# Nanobody substitutions at the surface of a DUF4325 protein

The starting design was a 119-residue nanobody directed at a DUF4325 domain-containing protein from Hyphomicrobiales. All structures and binding outcomes here are computed predictions, not measurements. Residues are numbered sequentially along each chain, without an antibody numbering scheme.

Target sequence: MTALSAHTGSLPKRNSAIDQVDVGRDFSKTTGGRYRKLGPFSGEQFRQEWLVPKMKSAIETGERFRVRIDTVSRSYQPSFLDEAFAGLVRDEGFSKPDVQRLLVIVSDEPRFQKYKALAESYINSVN

Starting nanobody: QVKLQESGGGLVQPGESLTLSCAVSVRDFIVPTMGWYRQAPGKQREMVASITRNGKTTYLDSVKGRFTVSRDNTKNTVKLQMNSLKPEDTAIYYCNAQIRLEDGAEAYWGQGTQVTVSS

Structure prediction before any mutation:
């Protein structure tokens, strides 16, 4: 492991030192859709509040950070994943190579592996 | 038990101002995001303004420059200053709070307060 976990935005409960961002524990167990204007816990909100600060830190240090996605209580909307992850390249101006190199999407639960793959495909597909 | 109570709605003339206020009754929980949604008859509910615990704000484009959201983190109170009101601002305004439980956050809603801007 190349990075130490920070307790950014987490409750005082024990958090994994391995995962720098944990969607279900840090953000919401019931993630929403694409944009803030559509409702709470959107991909736009997650990107802006959690992923962007971590990307900036990762670029400065050269160290990867892990985003655990298998801790939510229901399915992700594809639009959430697209806005959160591909939006780093499309809307925040990070380069695709930097996002691919520095951001590691993690799922140990088999039924969430498809969401990891989908998010990665969205990043790869940004022109 | 989490309770959200809105106040400050009413009937006003175009160009006038209103201040909405919402108090969030919560103990020992962090409230990362608070804000306001509105719903006009026959329309979907839409976000009007939100403010994070560290003061970052987001606004619906049509209210930028006229509405200002603010919060008091000690009292868990959010306010919406609504200036230069227009008839299209007529709606039920709902307070919203994202409250961090032991794991993750959940969204809580007030019952709404009516804002009517006469034509």
């Amino acid at each position: 492991m190349t990075a130490l976990s920070a307790h950014t935005g987490s409750l005082p409960k024990r958090n994994s030192a391995i995962d720098q961002v944990d969607v279900g524990r840090d953000f919401s167990k019931t993630t929403g859709g694409r944009y803030r204007k559509l409702g709470p816990f959107s991909g736009e909100q997650f990107r802006q509040e959690w992923l962007v600060p971590k990307m900036k830190s990762a670029i400065e240090t050269g160290e990867r950070f892990r985003v655990r996605i298998d801790t939510v209580s229901r399915s992700y909307q594809p639009s959430f994943l697209d806005e959160a992850f591909a939006g780093l390249v499309r809307d925040e101006g990070f380069s695709k190579p930097d996002v691919q190199r520095l951001l590691v999407i993690v799922s140990d639960e088999p039924r969430f592996q498809k969401y990891k793959a989908l998010a990665e495909s969205y990043i790869n597909s940004v022109n | 038990q989490v309770k959200l109570q809105e106040s400050g709605g009413g009937l006003v003339q175009p160009g006038e101002s209103l201040t909405l206020s919402c108090a969030v009754s919560v103990r020992d929980f962090i409230v990362p995001t608070m804000g306001w949604y509105r719903q006009a008859p026959g329309k979907q509910r839409e976000m009007v303004a939100s403010i994070t615990r560290n003061g970052k704000t987001t606004y619906l484009d049509s209210v930028k420059g006229r509405f200002t959201v603010s919060r008091d983190n000690t009292k868990n109170t959010v306010k919406l200053q609504m200036n230069s009101l227009k008839p299209e601002d007529t709606a039920i305004y709902y307070c919203n709070a994202q409250i961090r439980l032991e794991d993750g956050a959940e969204a809580y809603w007030g019952q709404g307060t009516q804002v009517t801007v006469s034509s």

The nanobody sat on the target through its third complementarity-determining loop (CDR3) and its framework. In CDR3, Arg100, Gly104 and Ala105 hydrogen-bonded to the target backbone from Arg25 to Phe27, while Gln98 and Ala107 lay against the target's Pro40–Phe41 loop. Framework residues Tyr37, Met47 and Trp109 covered target Arg36, Lys37, Gly39 and Pro40. This design was the first running best.

## 1. K56R, R100D, L101S and A105R

In CDR3, Arg100 had bonded to the backbone of target Arg25 and Asp26, Ala105 had met Phe27, Ser28 and Phe41, and Leu101 had grazed Leu11. Lys56, in CDR2, had no lasting contact. The mutant was expected to be a weaker binder and had no reliable pose. An acid near target Asp26 or a bulky arginine near Phe41 could each have been responsible.

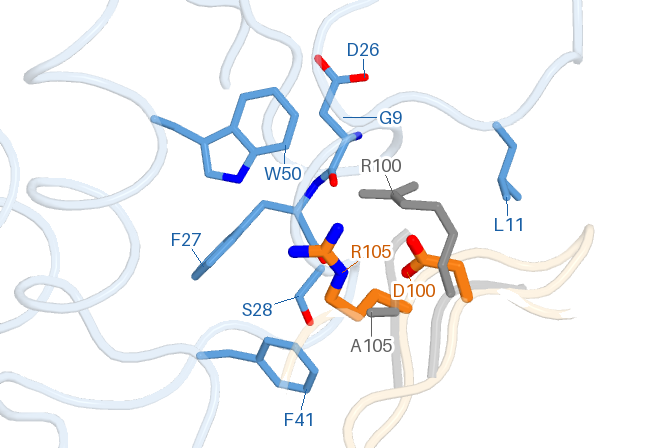
R100D and A105R are overlaid on the earlier pose near target Asp26, Phe27 and Phe41, with old side chains gray, new ones orange and target residues blue. Throughout, dashed lines are the polar contacts of just the one model drawn; the description keeps to bonds found in a majority of the models.

## 2. T33R

Thr33, in CDR1, had lightly touched target Gln45 and Glu49. Predicted affinity was lower with arginine, and the nanobody could not be placed confidently. Although a nearby glutamate offered an opposite charge, the long side chain may not have fitted.

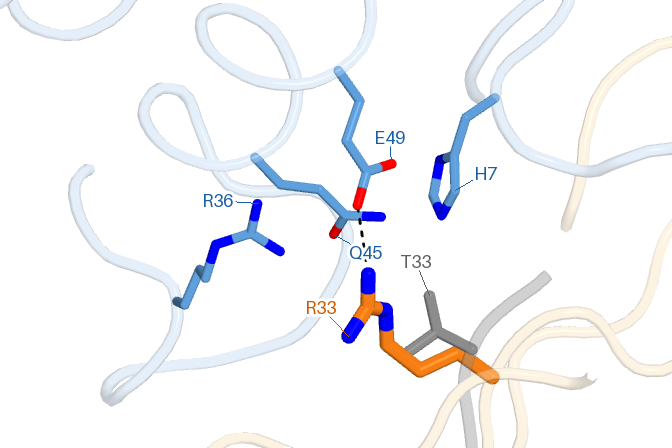
T33R is shown with target Arg36, Gln45 and Glu49.

## 3. T58W

Thr58, in CDR2, had only brushed target Arg36. The substitution was predicted to boost binding greatly, and this mutant became the running best. Trp58 packed against target Arg36, Gln48 and Glu49 and hydrogen-bonded to Gln48. Its broad ring probably covered surface that threonine could not reach; aromatic rings pack well against arginine.

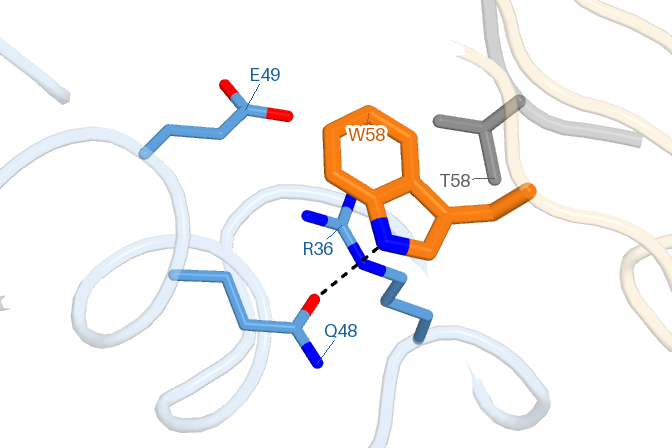
T58W is shown with target Arg36, Gln48 and Glu49.

## 4. D103N and A105V

In the running best, Asp103 had packed against target Arg25 and formed a salt bridge with Lys29. Ala105 had shared a backbone hydrogen bond with target Phe27 and touched Phe41. Together the substitutions were predicted to be deleterious.

Asn103 made a backbone hydrogen bond to Lys29 but no salt bridge. Val105 packed on both phenylalanines without the Phe27 bond, and the binder's Gly104 lost its bond to Arg25. Either the missing charge or a loop displaced by branched valine could explain the result.

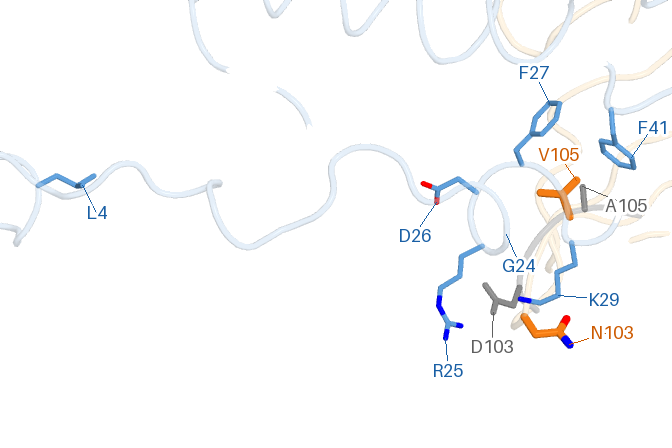
D103N and A105V are shown with target Arg25, Phe27, Lys29 and Phe41.

## 5. R100H and A107L

Arg100 had bonded to the backbone of target Asp26, and Ala107 had rested on Pro40 and Phe41. This mutant was expected to be a much weaker binder. No dependable pose emerged. Histidine may have been too short to reach the backbone, or leucine too large for alanine's space.

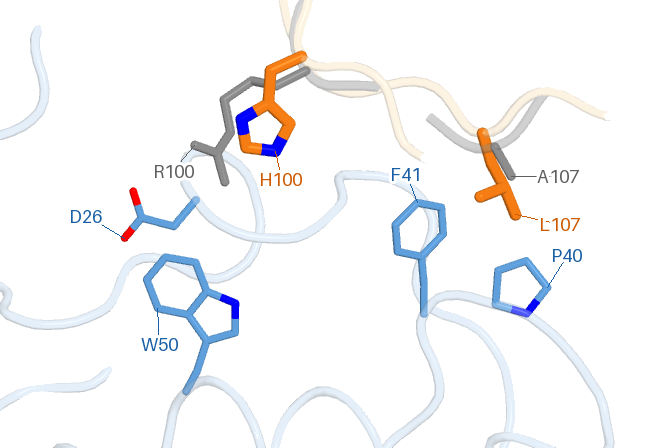
R100H and A107L are overlaid on the earlier pose beside target Asp26, Pro40 and Phe41.

## 6. R100K and D103E

Both CDR3 substitutions preserved charge, at positions where Arg100 had bonded to target Asp26 and Asp103 had paired with Lys29. Predicted affinity was higher, making this the running best, with Trp58 retained.

Lys100 bonded to the backbone of both Arg25 and Asp26, while Glu103 formed salt bridges with both Arg25 and Lys29. Glutamate's extra methylene plausibly brought the second basic residue within reach, though the lysine may also have contributed.

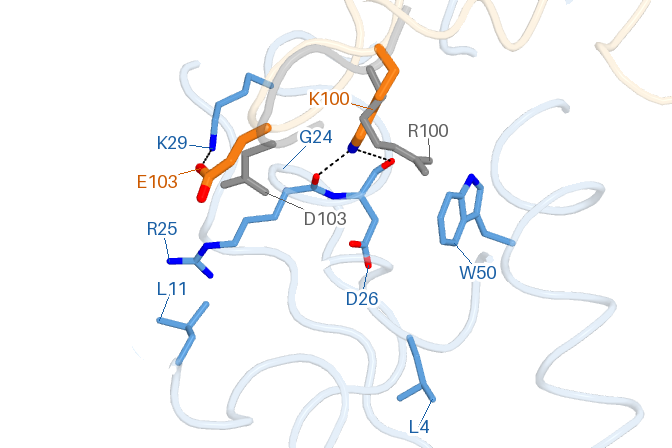
R100K and D103E are shown with target Arg25, Asp26 and Lys29.

## 7. W58S and E106G

Trp58 had contacted target Arg36, Gln48 and Glu49, whereas Glu106, in CDR3, had just skimmed Phe41. The pair was predicted to diminish binding sharply and left no trustworthy pose. Loss of the ring was a likely cause, but glycine may also have loosened CDR3.

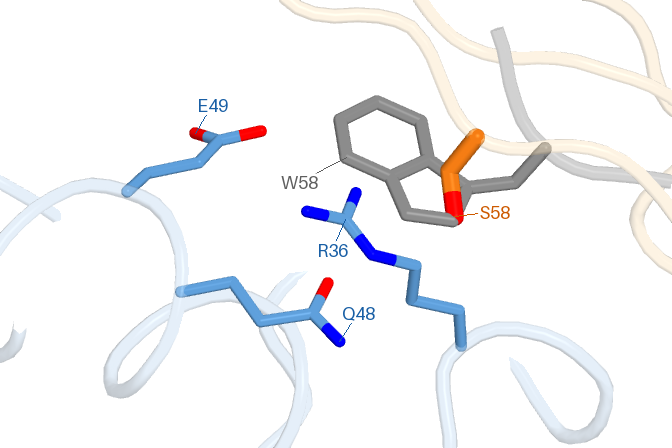
W58S is shown with target Arg36, Gln48 and Glu49.

## 8. F29L, P32L, T52H and N54S

The binder's Phe29 and Pro32 in CDR1 and Asn54 in CDR2 had made no persistent contact, and Thr52 had grazed target Glu49. The mutant was expected to be a stronger binder, so all four substitutions entered the running best.

His52 still only grazed Glu49, and the other three remained without steady partners. Trp58 gained packing against target Lys37. The loops may have settled differently, but the contacts offered no clear explanation.

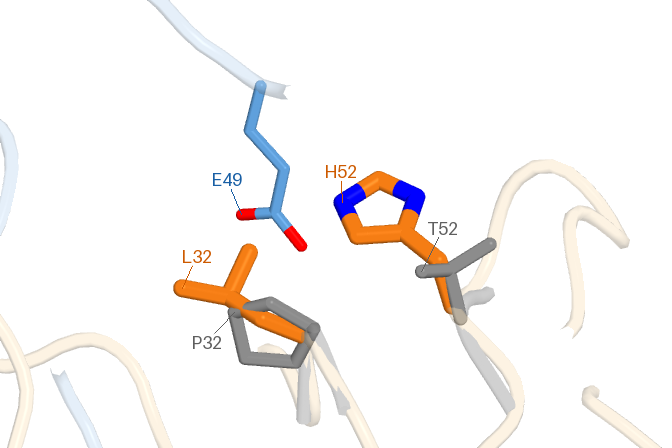
T52H and P32L are shown with target Glu49.

## 9. S50L, H52N, E102L and E103A

In CDR2, Ser50 and His52 had brushed target Arg36 and Glu49, respectively. In CDR3, Glu102 had packed on target Leu11 and Glu103 had bridged Arg25 and Lys29. The combination was predicted to diminish binding.

Leu50 packed on Arg36, but Asn52 and Leu102 had no steady partners and Ala103 could form no salt bridges. The binder's Trp58 and Leu60 also left target Lys37. These losses apparently outweighed the new contacts.

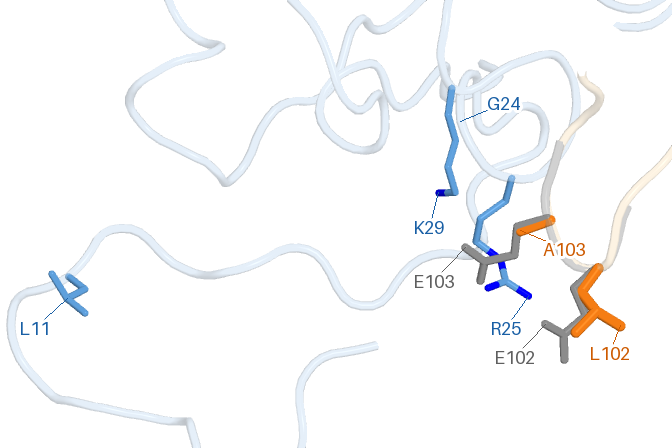
E102L and E103A are shown with target Leu11, Arg25 and Lys29.

## 10. T33V, H52T, W58T and E103D

Thr33 and His52 had lain lightly against the target helix bearing Glu49. Trp58 had covered target Arg36 and Lys37, and Glu103 had paired with Arg25 and Lys29. Predicted affinity was far lower.

Val33 grazed Gln45, Thr52 lost contact, Thr58 scarcely reached Arg36, and Asp103 kept its packing without salt bridges. Shortening the side chains at 58 and 103 probably weakened two patches at once.

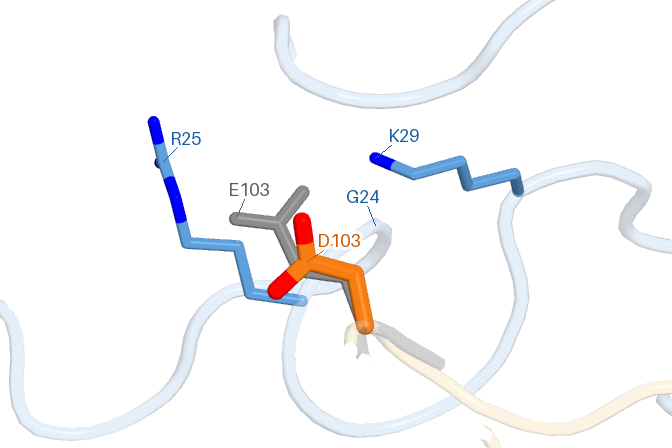
E103D is shown with target Gly24, Arg25 and Lys29.

## 11. Q98Y

Gln98, at the base of CDR3, had packed on target Phe41 and hydrogen-bonded to Gln45. Tyrosine was predicted to be strongly deleterious, and no convincing pose was found. A rigid ring probably could not reproduce the fit and bonding of the slender amide.

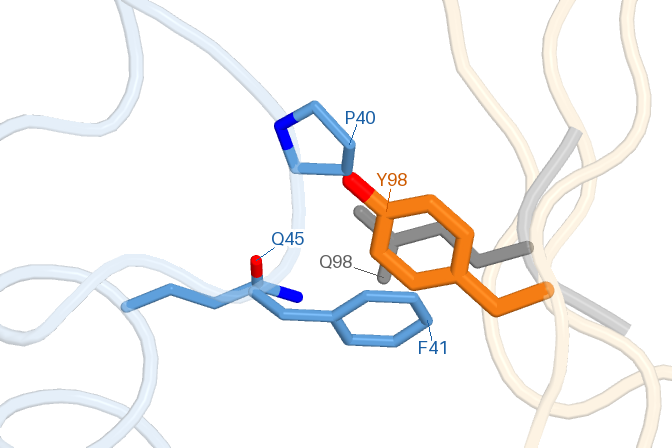
Q98Y is shown with target Pro40, Phe41 and Gln45.

## 12. W58E and E103Y

Trp58 had lain against target Arg36 and Lys37, and Glu103 had paired with Arg25 and Lys29. This mutant was expected to be a far weaker binder. Glu58 packed only on Arg36, and Tyr103 only on Arg25, without salt bridges. The binder's Lys56 also came close to the like-charged Arg36. Swapping the aromatic and acidic roles seemed to suit neither patch.

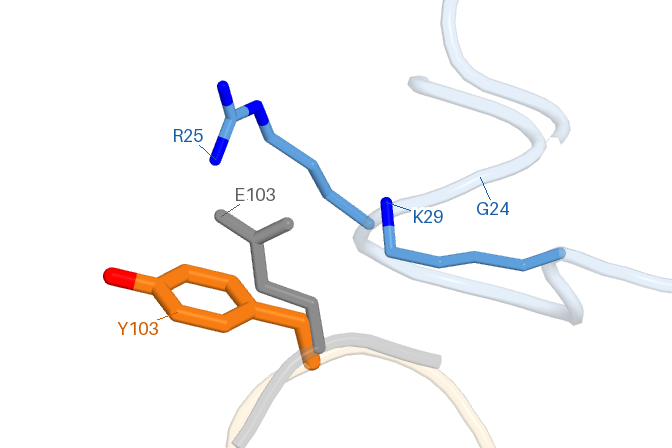
E103Y is shown with target Gly24, Arg25 and Lys29.

## 13. H52T, W58T, E102R and E103D

His52 had grazed target Glu49, Trp58 had covered Arg36 and Lys37, Glu102 had touched Leu11, and Glu103 had bridged Arg25 and Lys29. A large drop in affinity was predicted.

Thr52 and Thr58 made only faint contacts, Arg102 left Leu11, and Asp103 kept just the Lys29 salt bridge. The three reversions shared with mutant 10 may have accounted for much of the loss.

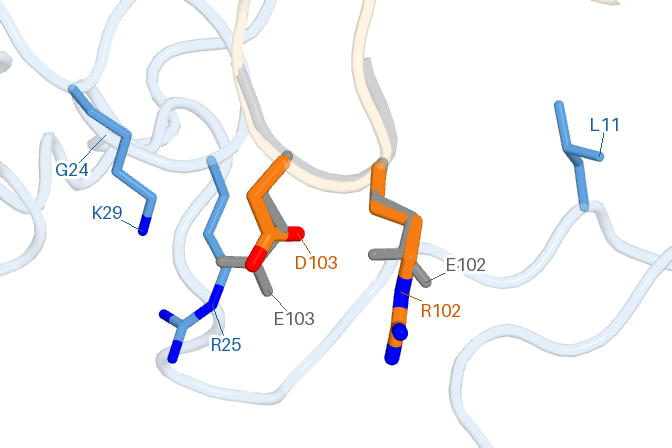
E102R and E103D are shown with target Leu11, Arg25 and Lys29.

## 14. V31I and W58E

Val31, in CDR1, had no stable target contact, while Trp58 had packed on target Arg36 and Lys37. The substitutions were predicted to diminish binding. Ile31 found no partner, Glu58 touched only Arg36, and the binder's Lys100 lost its bond to Arg25. The decline was smaller than in mutant 12, consistent with a benefit from keeping Glu103.

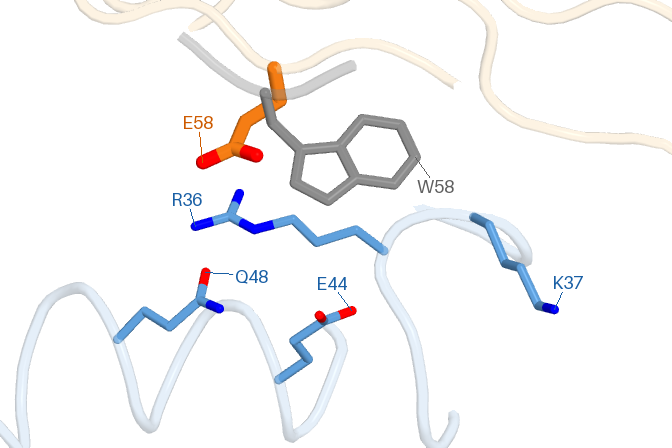
W58E is shown with target Arg36, Lys37, Glu44 and Gln48.

## 15. W58D

This time Trp58, with its contacts to target Arg36 and Lys37, was replaced alone. Predicted affinity was lower. Asp58 formed a salt bridge with Arg36 but lost Lys37, and the binder's Lys56 again approached Arg36. An exposed charge pair, which competes with water, apparently could not replace the ring's broad packing.

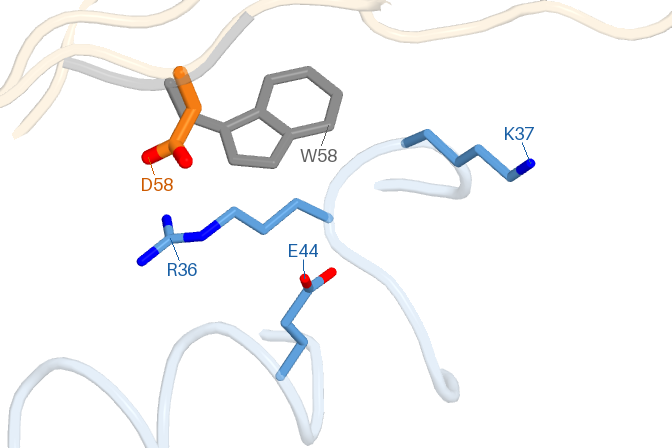
W58D is shown with target Arg36, Lys37 and Glu44.

## 16. Q98F and A107V

Gln98 had touched target Phe41 and bonded to Gln45, and Ala107 had sat against Pro40 and Phe41. The pair was predicted to be highly deleterious.

Both new residues packed on Pro40 and Phe41, but Phe98 could not hydrogen-bond to Gln45. The binder's Thr33 and His52 engaged target Glu49 while Trp58 left Lys37, suggesting that added bulk had shifted the nanobody. As with Q98Y, a ring seemed a poor replacement for the amide, although valine's share was unresolved.

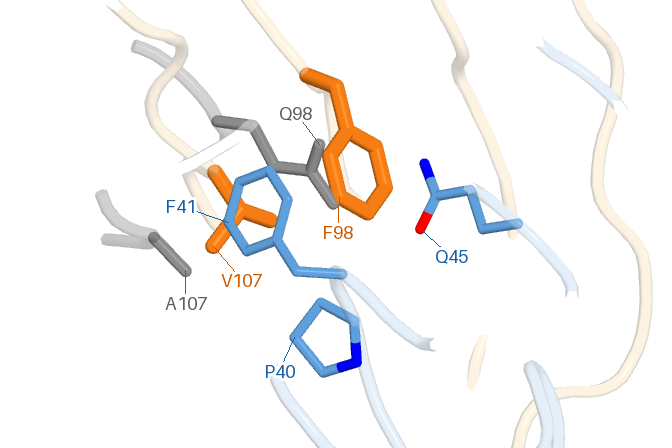
Q98F and A107V are shown with target Pro40, Phe41 and Gln45.

## 17. K100L and G104P

Lys100 had bonded to the backbone of target Arg25, despite lying near the like-charged Lys13. Gly104 had made backbone hydrogen bonds with target Gly24 and Arg25. The mutant was expected to bind much more weakly, and its placement was uncertain. Leucine has no side-chain donor, and proline lacks a backbone NH and restricts loop shape, so either could have broken this network.

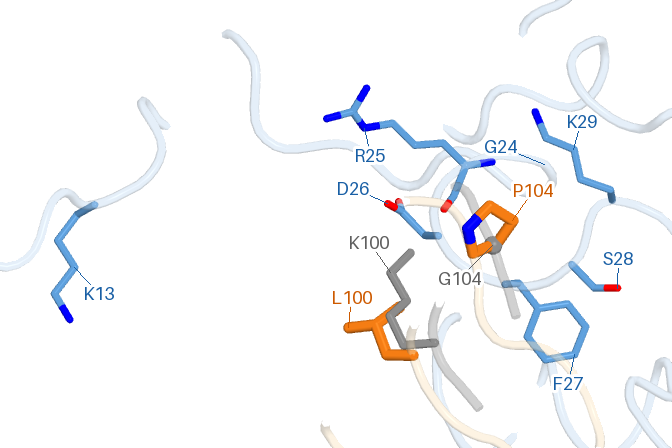
K100L and G104P are shown with target Lys13, Gly24, Arg25 and Asp26.

## 18. E106W

Glu106 had made only glancing contact with target Phe41. Tryptophan here was predicted to be deleterious. It packed on target Lys29 and Thr30, while Trp58 lost Lys37 and gained a hydrogen bond to Gln48. The new ring may have nudged the pose, but the contacts did not clearly explain the decline.

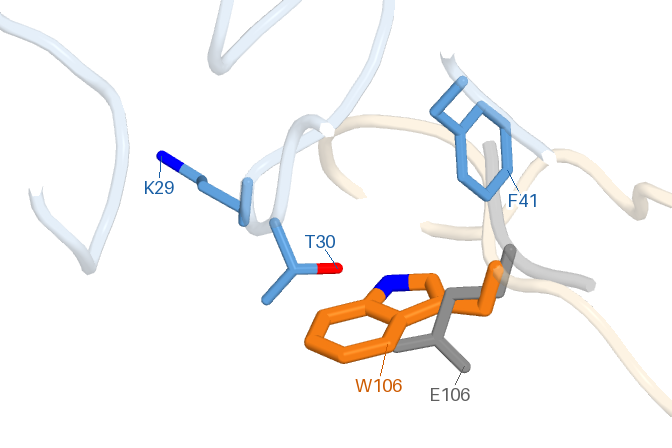
E106W is shown with target Lys29, Thr30 and Phe41.

## The overall best design

Mutant 8 was the overall best, carrying F29L, P32L, T52H, N54S, T58W, R100K and D103E. Its interface was modelled confidently, and its predicted affinity was far higher than that of the starting design.

Final nanobody: QVKLQESGGGLVQPGESLTLSCAVSVRDLIVLTMGWYRQAPGKQREMVASIHRSGKTWYLDSVKGRFTVSRDNTKNTVKLQMNSLKPEDTAIYYCNAQIKLEEGAEAYWGQGTQVTVSS

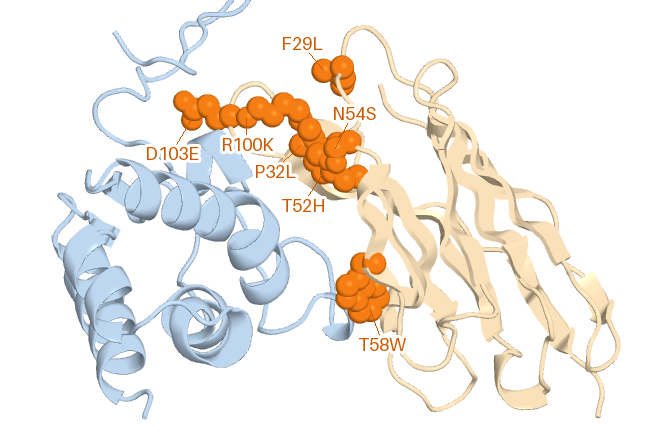
The final complex is shown with the target pale blue, the binder pale orange and side chains that differ from the start as orange spheres.

## What this target wants from a binder

The predictions favored tryptophan at binder position 58, covering target Arg36 and Lys37 alongside framework Met47. This was the clearest single gain, and designs with small or acidic residues there fared worse.

Along target Gly24 to Lys29, they favored glutamate at 103 to reach both Arg25 and Lys29, a long basic donor such as lysine at 100, and Gly104 and Ala105 for backbone pairing. Around target Pro40, Phe41 and Gln45, they favored glutamine at 98 and a small alanine at 107, next to framework Tyr37 and Trp109. Evidence for 100, 103, 104, 105 and 107 came only from combined substitutions and was less certain.

The predictions argued against rings at 98 or 106, arginine at 33, added bulk at 105 or 107, proline at 104 and removing the charge at 103. New contacts alone did not ensure higher predicted affinity, particularly when established packing or hydrogen bonds were lost.